An EVE domain-containing protein presents a binder with a mixed chemical problem. Much of the site lies in loops, where small nonpolar side chains sit among polar groups and long, positively charged arginines. A binder must cover the nonpolar surface while accommodating the charges around it.

The target sequence is: MVGHWVWVVGPDCYLDDDGSEHPKLAPGAPAMRWACHRDTRPGDLAVLYRSQRAKDLAYLLRATSEPAHEPGPRPWNCGAQVVERFERPVPLADLRADPVTATWPALRASFVRTGAPVPDDVWERLMEMRR

The starting design, a helical minibinder of 85 residues, is: QTPAELRDLVEAVRERAEDHLREFLESPRAQGSARAREGAHRFIAALQRRESPEVIQALLDEYPDELFSDEAVLALKTLVRLQRE

In silico complex, binder last:
């Protein structure tokens, strides 16, 4: 089955130097390396949470490689490509207000770590909310 | 949301808070501020001792949030909130 993840990035990743949205996150941009869960497999899907300023879920990515291990605080990473930029990013406030997504452990932990799983019922709800 | 799942979540957040504080200690801002280093070490000690959320909150009240990284402050506040829920 396809794994579902949430990846968390700060403004240095998602904003360009002039404060606009970073072009490396445009759908169809070349795949890059992303910090991920060690159990990630090619074809898995991740929603991208934009921390600190935006505070929303704004992108869908697909893993393109197995995870690789590198020493450091986030030791697992994989190749991934942006599949979609949500027309309506899902704000943190909406996630907290929704009875399904409000139960999500990663949300309850304020998205303090990247690579957490998204339960199936939460994932289905997120896909509805982003439309 | 079993009690065991909540304990695991709290431990994960505690670990992330300590990780962020240790990363912060390596930053130029921490190396340039004795008060920031003092505060970060006091937070780390409290986390390692698994001090109550009241102790962590007292430290949050003593040190301005701006002394530390946003990630460390968020993790510490999340830790307090989860333990009080």
């Amino acid at each position: 089955m396809v794994g579902h993840w949430v990846w968390v990035v700060g403004p240095d990743c998602y904003l360009d130097d002039d404060g606009s949205e970073h072009p490396k996150l445009a759908p169809g941009a070349p795949a890059m390396r992303w910090a991920c869960h060690r159990d990630t497999r090619p074809g898995d899907l991740a929603v991208l949470y934009r921390s600190q300023r935006a505070k929303d879920l704004a992108y869908l990515l697909r893993a393109t490689s197995e995870p690789a291990h590198e020493p450091g605080p986030r030791p697992w990473n994989c190749g991934a490509q942006v599949v979609e930029r949500f027309e309506r990013p899902v704000p943190l406030a909406d996630l907290r207000a929704d009875p399904v997504t409000a139960t999500w452990p990663a949300l309850r932990a304020s998205f303090v770590r990247t690579g957490a799983p998204v339960p199936d019922d939460v994932w289905e709800r997120l896909m509805e909310m982003r439309r | 949301q079993t009690p065991a799942e909540l304990r695991d979540l709290v431990e994960a957040v505690r670990e992330r808070a300590e990780d962020h504080l240790r990363e912060f200690l390596e930053s130029p801002r921490a190396q340039g501020s004795a008060r920031a280093r003092e505060g970060a070490h006091r937070f780390i000690a409290a986390l390692q001792r698994r001090e109550s959320p009241e102790v962590i909150q007292a430290l949050l009240d003593e040190y301005p949030d701006e002394l530390f990284s946003d990630e460390a402050v968020l993790a510490l506040k999340t830790l307090v909130r989860l333990q009080r829920e």

All structures and outcomes here are computed rather than measured, with each shift in binding reflecting how a structure prediction rates the variant's interface. Each variant is made from the best design so far, the incumbent, and compared with it. Residues belong to the binder unless marked as the target's.

## Variant 1: V13I

V13, in helix 1, rests against target A109, and isoleucine enlarges it by one carbon. The variant ranks far lower than the starting design and is set aside. No reliable bound arrangement is predicted, so new contacts cannot be assigned, but the space opposite this alanine may be too tight for a larger side chain.

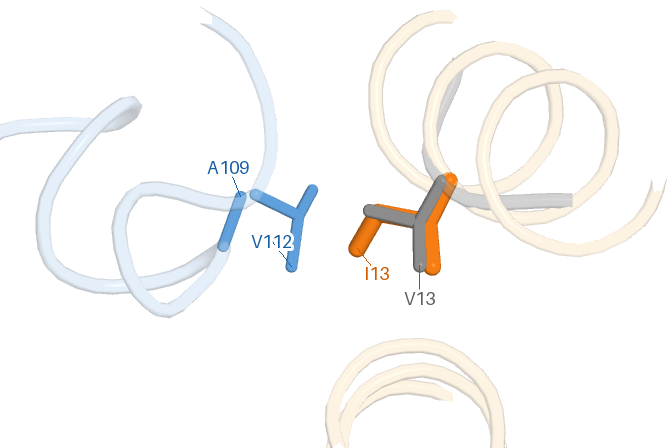
V13I superimposed on the incumbent's pose near target A109 and V112, with the old side chain gray, the new one orange and target residues blue. The close-ups each come from a single predicted structure, whose polar contacts are dashed; the discussion ignores those that don't recur across predictions.

## Variant 2: V13E/T78I

Glutamate replaces the same valine, while isoleucine replaces T78 of helix 5, which touches target A109 and S110 and hydrogen bonds to the serine. The result is a large predicted loss, and the starting design stays. The binder cannot be placed with confidence. Burying a charge and removing a hydroxyl are both plausible costs, which this pair does not separate.

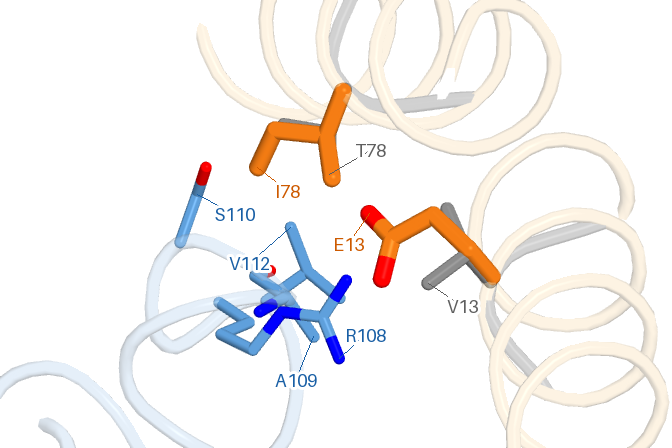
V13E/T78I overlaid on the incumbent's pose, with target R108, A109, S110 and V112.

## Variant 3: L74R

L74, in helix 5, lies against target S110 and V112. Changing it to arginine is computed to be strongly unfavorable, so leucine is kept. The modelled complex is uncertain, but a charged group is probably a poor cover for the nonpolar valine.

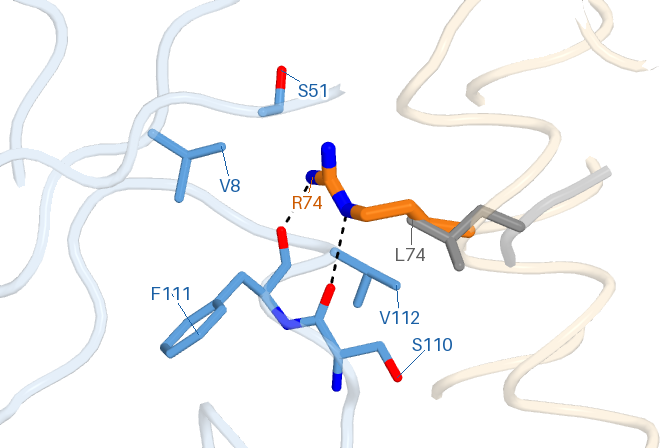
L74R with target V8, S51, S110, F111 and V112.

## Variant 4: R81K

R81, in helix 5, hydrogen bonds to target S110 and to the backbone of target R108. With lysine here, the variant ranks worse and is dropped. No dependable pose emerges. Lysine keeps the charge, so the difference may lie in how its shorter side chain and compact amino group present that charge to the target.

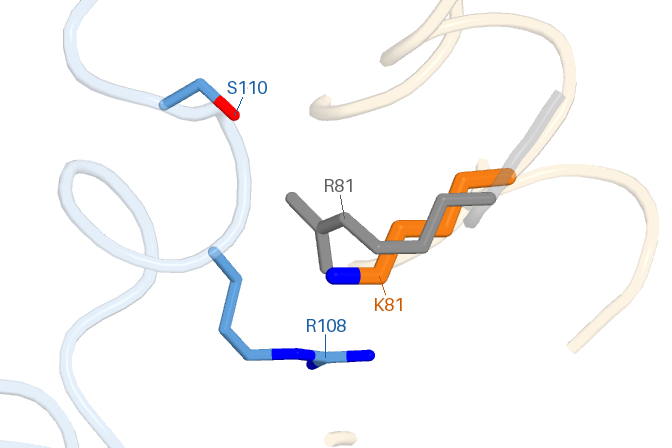
R81K with target R108 and S110.

## Variant 5: E85R

The C-terminal E85 forms a salt bridge with target R108, and arginine reverses its charge. This variant ranks far below the incumbent, which remains. Its placement on the target is unresolved. A likely reason is that an attraction has become a repulsion between arginines.

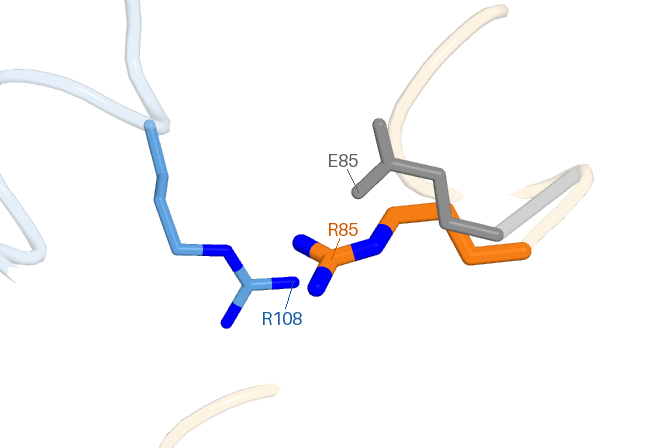
E85R laid over the incumbent's pose beside target R108.

## Variant 6: R16K/A75L

R16, in helix 1, lies along target V112 and R113, while A75, in helix 5, only grazes that valine. Substituting lysine and leucine, respectively, brings a large predicted loss, and neither is retained. The prediction settles on no convincing complex. Leucine may crowd a narrow gap, although the lysine could also be responsible.

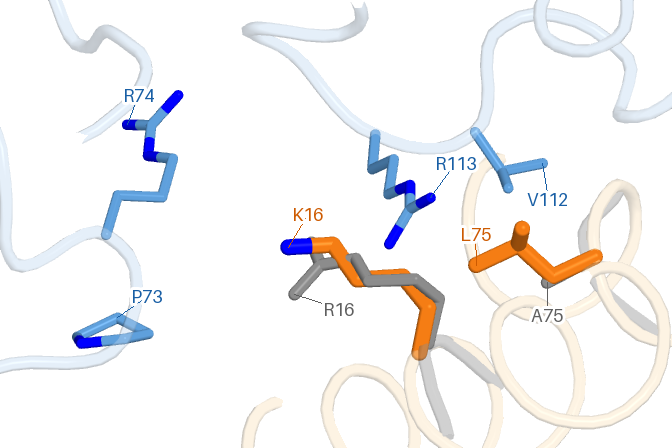
R16K/A75L superimposed on the incumbent's pose, with target P73, R74, V112 and R113.

## Variant 7: Q1M/L9E

Methionine replaces the N-terminal Q1, which touches and hydrogen bonds to target R108. Glutamate replaces L9 of helix 1, which covers target P105 and A109. The pair ranks far worse, leaving the starting design in place. There is no trustworthy pose to inspect. A carboxylate facing nonpolar surface is a reasonable suspect, but its effect is confounded with the removal of glutamine.

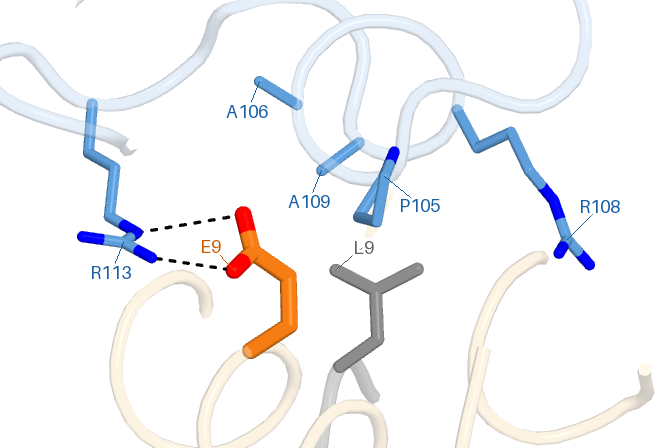
L9E with target P105, A106, R108, A109 and R113.

## Variant 8: D70Y

D70, in helix 5, makes only glancing contact with target Q52. Tyrosine at this position is computed to be strongly favorable, and the variant becomes the incumbent.

Y70 settles against target Q52. Elsewhere, E23 gains a salt bridge with target R74 and A75 meets target V112, while E71 loses its hydrogen bond to target Q52 and L82 leaves target R108. These scattered effects suggest that the binder seats itself a little differently, so the benefit need not come from the ring itself.

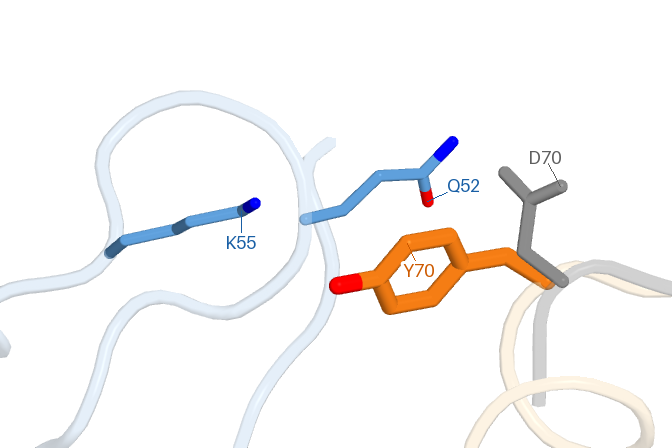
D70Y with target Q52 and K55.

## Variant 9: E23R/E85R

E23 of helix 1 and the terminal E85 form salt bridges with target R74 and R108, respectively. Turning both into arginine gives a variant that ranks far lower, so the D70Y design stands. No bound geometry is assigned with confidence. Repulsion is plausible at both sites, but E85R alone already gives a large predicted loss in the starting design, so the cost of E23R is unknown.

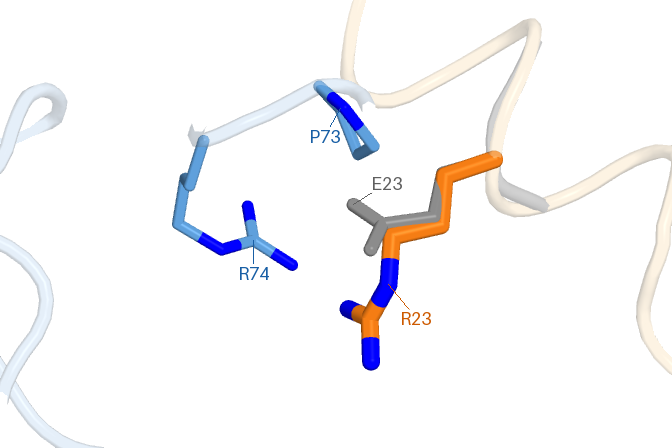
E23R overlaid on the incumbent's pose near target P73 and R74.

## Variant 10: A12M

A12, in helix 1, scarcely reaches target R113. Replacing it with methionine yields a large predicted gain, and the change is carried forward with D70Y.

M12 lies against target V112 and R113, although A75 loses its contact with that valine. An arginine has a hydrocarbon stem beneath its charged tip, and the long, flexible methionine probably covers nonpolar surface there that alanine leaves exposed.

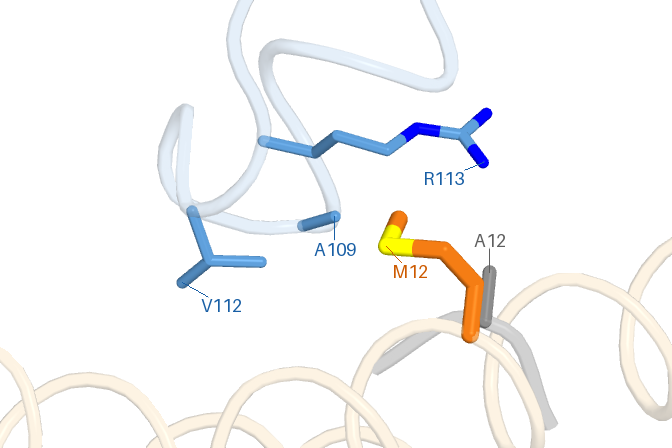
A12M with target A109, V112 and R113.

## Variant 11: R16T/R81H

Threonine replaces R16, which touches target V112 and R113 and holds its positive charge close to the latter. Histidine replaces R81, the hydrogen bond partner of target S110 and the target R108 backbone. The variant ranks about level with the incumbent and is not adopted.

T16 keeps both neighbors and hydrogen bonds to target R113, whereas H81 has no persistent target contact. D19 gains a salt bridge with target R113, H20 hydrogen bonds to the backbone of target V112, and A75 touches that valine as M12 leaves it. Gains along helix 1 may offset the lost bonds of R81, which are evidently dispensable in this combination.

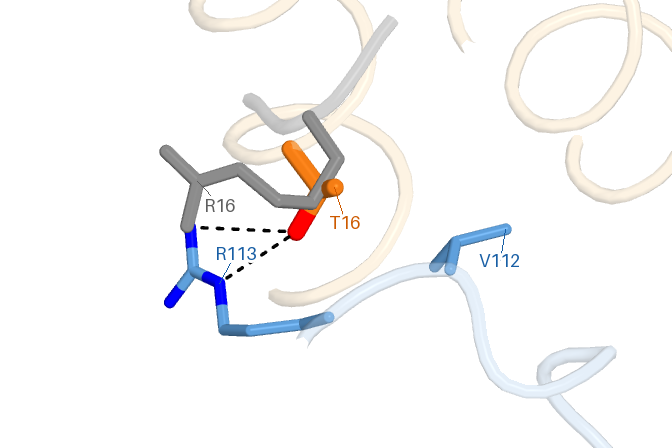
R16T with target V112 and R113.

## Variant 12: Y70E

Y70 rests on target Q52, and glutamate exchanges its ring for a carboxylate. The change is computed to be roughly neutral, and tyrosine stays. E70 also lies against target Q52, and E71 recovers its hydrogen bond to that residue. Since glutamate serves about as well as tyrosine, the original aspartate's weakness may be its short reach more than its charge.

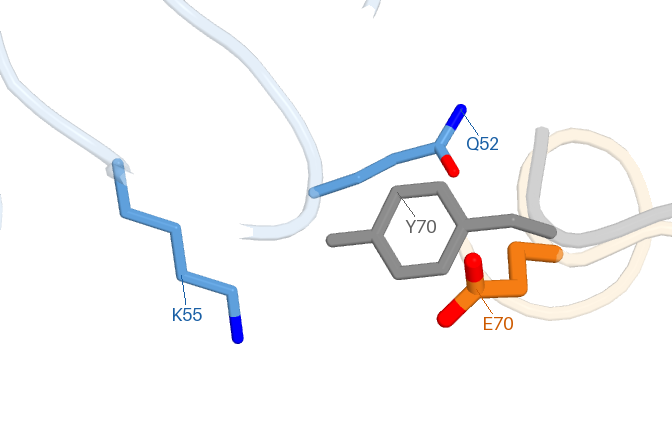
Y70E with target Q52 and K55.

## Variant 13: R16A/E71M

Alanine truncates R16, which lies against target V112 and the like-charged target R113. Methionine replaces E71 of helix 5, which has no stable target contact in the incumbent. This variant ranks higher and takes over as incumbent.

A16 still touches both target residues, and M71 reaches target V112. D19 pairs with target R113, H20 bonds to the backbone of target V112, and L9 extends its contact to target R108. Meanwhile, Q1 loses a hydrogen bond to the backbone of target T103, and M12 withdraws from target V112.

The D19 and H20 interactions also appear with T16, which suggests that removing the bulky positive side chain lets helix 1 engage more fully. The nonpolar contact of M71 may help too, and neither change can be credited alone.

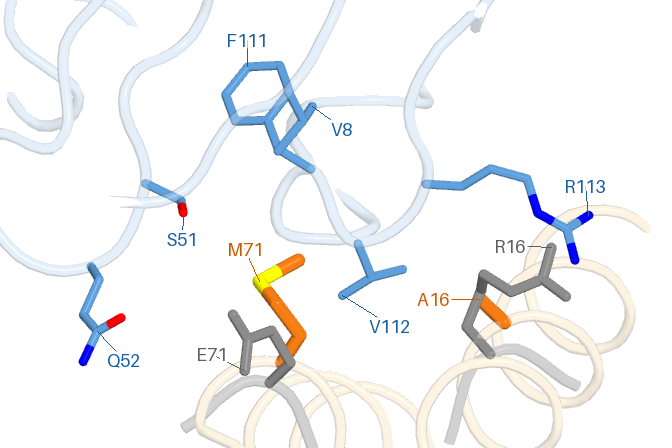
R16A/E71M with target V8, S51, Q52, F111, V112 and R113.

## Variant 14: L9W

L9 now spans target P105, R108 and A109. Tryptophan in its place is computed to be unfavorable, and leucine is retained. W9 keeps only the proline contact, and V13 parts from target A109. The broad, rigid ring probably props this end of helix 1 away from the surface.

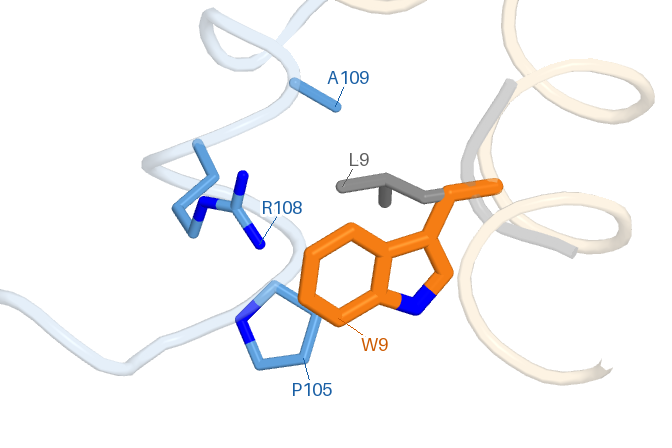
L9W with target P105, R108 and A109.

## Variant 15: E15D

E15, in helix 1, forms a salt bridge with target R113, and aspartate shortens it by one carbon. The ranking hardly moves, so the incumbent is unchanged. D15 only brushes the arginine. The bridge seems to contribute little, perhaps because D19 also supplies a negative partner.

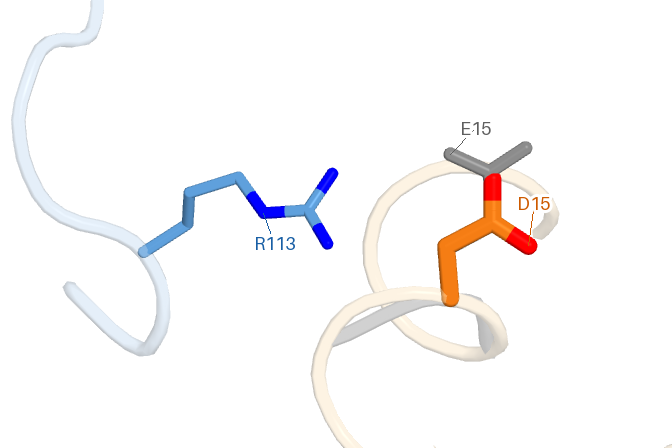
E15D with target R113.

## Variant 16: Y70E

Glutamate again replaces Y70 opposite target Q52, this time with methionine at position 71. There is no clear predicted gain or loss, and Y70 is kept. Both E70 and M71 touch target Q52. The result supports the inference that position 70 does not need an aromatic ring.

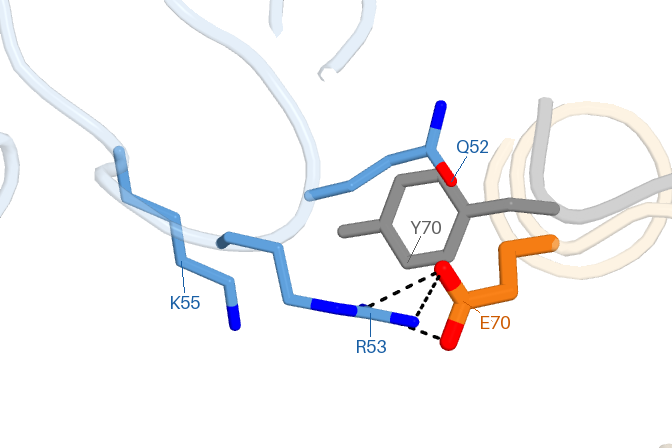
Y70E with target Q52, R53 and K55.

## Variant 17: A16S/E23D

Serine replaces A16, which touches target V112 and R113. Aspartate replaces E23, which rests on target P73 and pairs with target R74. The variant ranks about the same and is not carried forward. S16 retains only the valine contact, while D23 keeps the salt bridge but leaves the proline. The lost contacts appear to be minor, at least in combination.

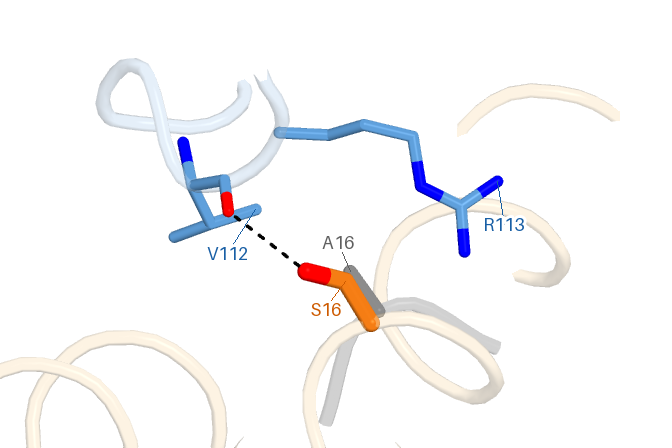
A16S with target V112 and R113.

## What the target asks of a binder

The best design overall is A12M/R16A/D70Y/E71M. It ranks far higher than the starting design, and its interface is predicted with confidence.

Its sequence is: QTPAELRDLVEMVREAAEDHLREFLESPRAQGSARAREGAHRFIAALQRRESPEVIQALLDEYPDELFSYMAVLALKTLVRLQRE

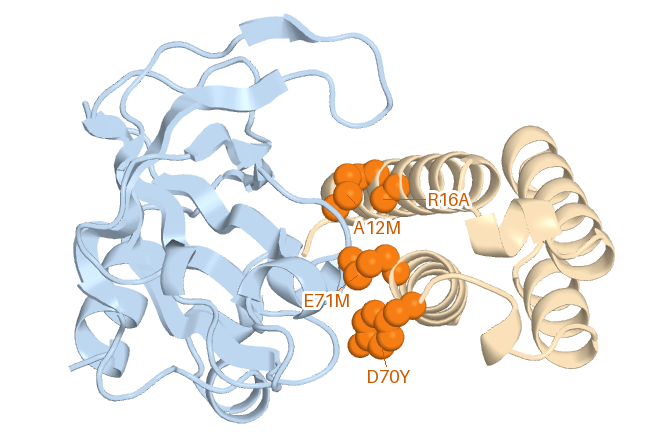
The whole final complex, with the target pale blue, the binder pale orange and the side chains that differ from the start shown as orange spheres.

The predictions favor a closely fitted, mostly nonpolar face, formed by helices 1 and 5, over target P105, A109, S110 and V112. They prefer leucine at positions 9 and 74, valine at 13, and a methionine at 12 that reaches target R113. At 70 they favor a side chain longer than aspartate, with tyrosine and glutamate ranking alike. A small, uncharged residue at 16 together with methionine at 71 is also favored, though the evidence comes from combined changes.

Polar contacts complete the modelled interface. T78 and R81 hydrogen bond to target S110, and R81 and H20 bond to the target backbone. E15 and D19 face target R113, and E23 faces target R74, with aspartate tolerated at 15 and, alongside A16S, at 23.

The predictions disfavor added bulk at 9 or 13, arginine at 74 or 85, and lysine at 81. Glutamate at 9 or 13, arginine at 23, leucine at 75 and isoleucine at 78 are also suspect, but each is seen only in a pair. In general, this target is predicted to reward longer side chains where the binder falls just short of the surface, and to penalize extra size or charge where the nonpolar fit is already close.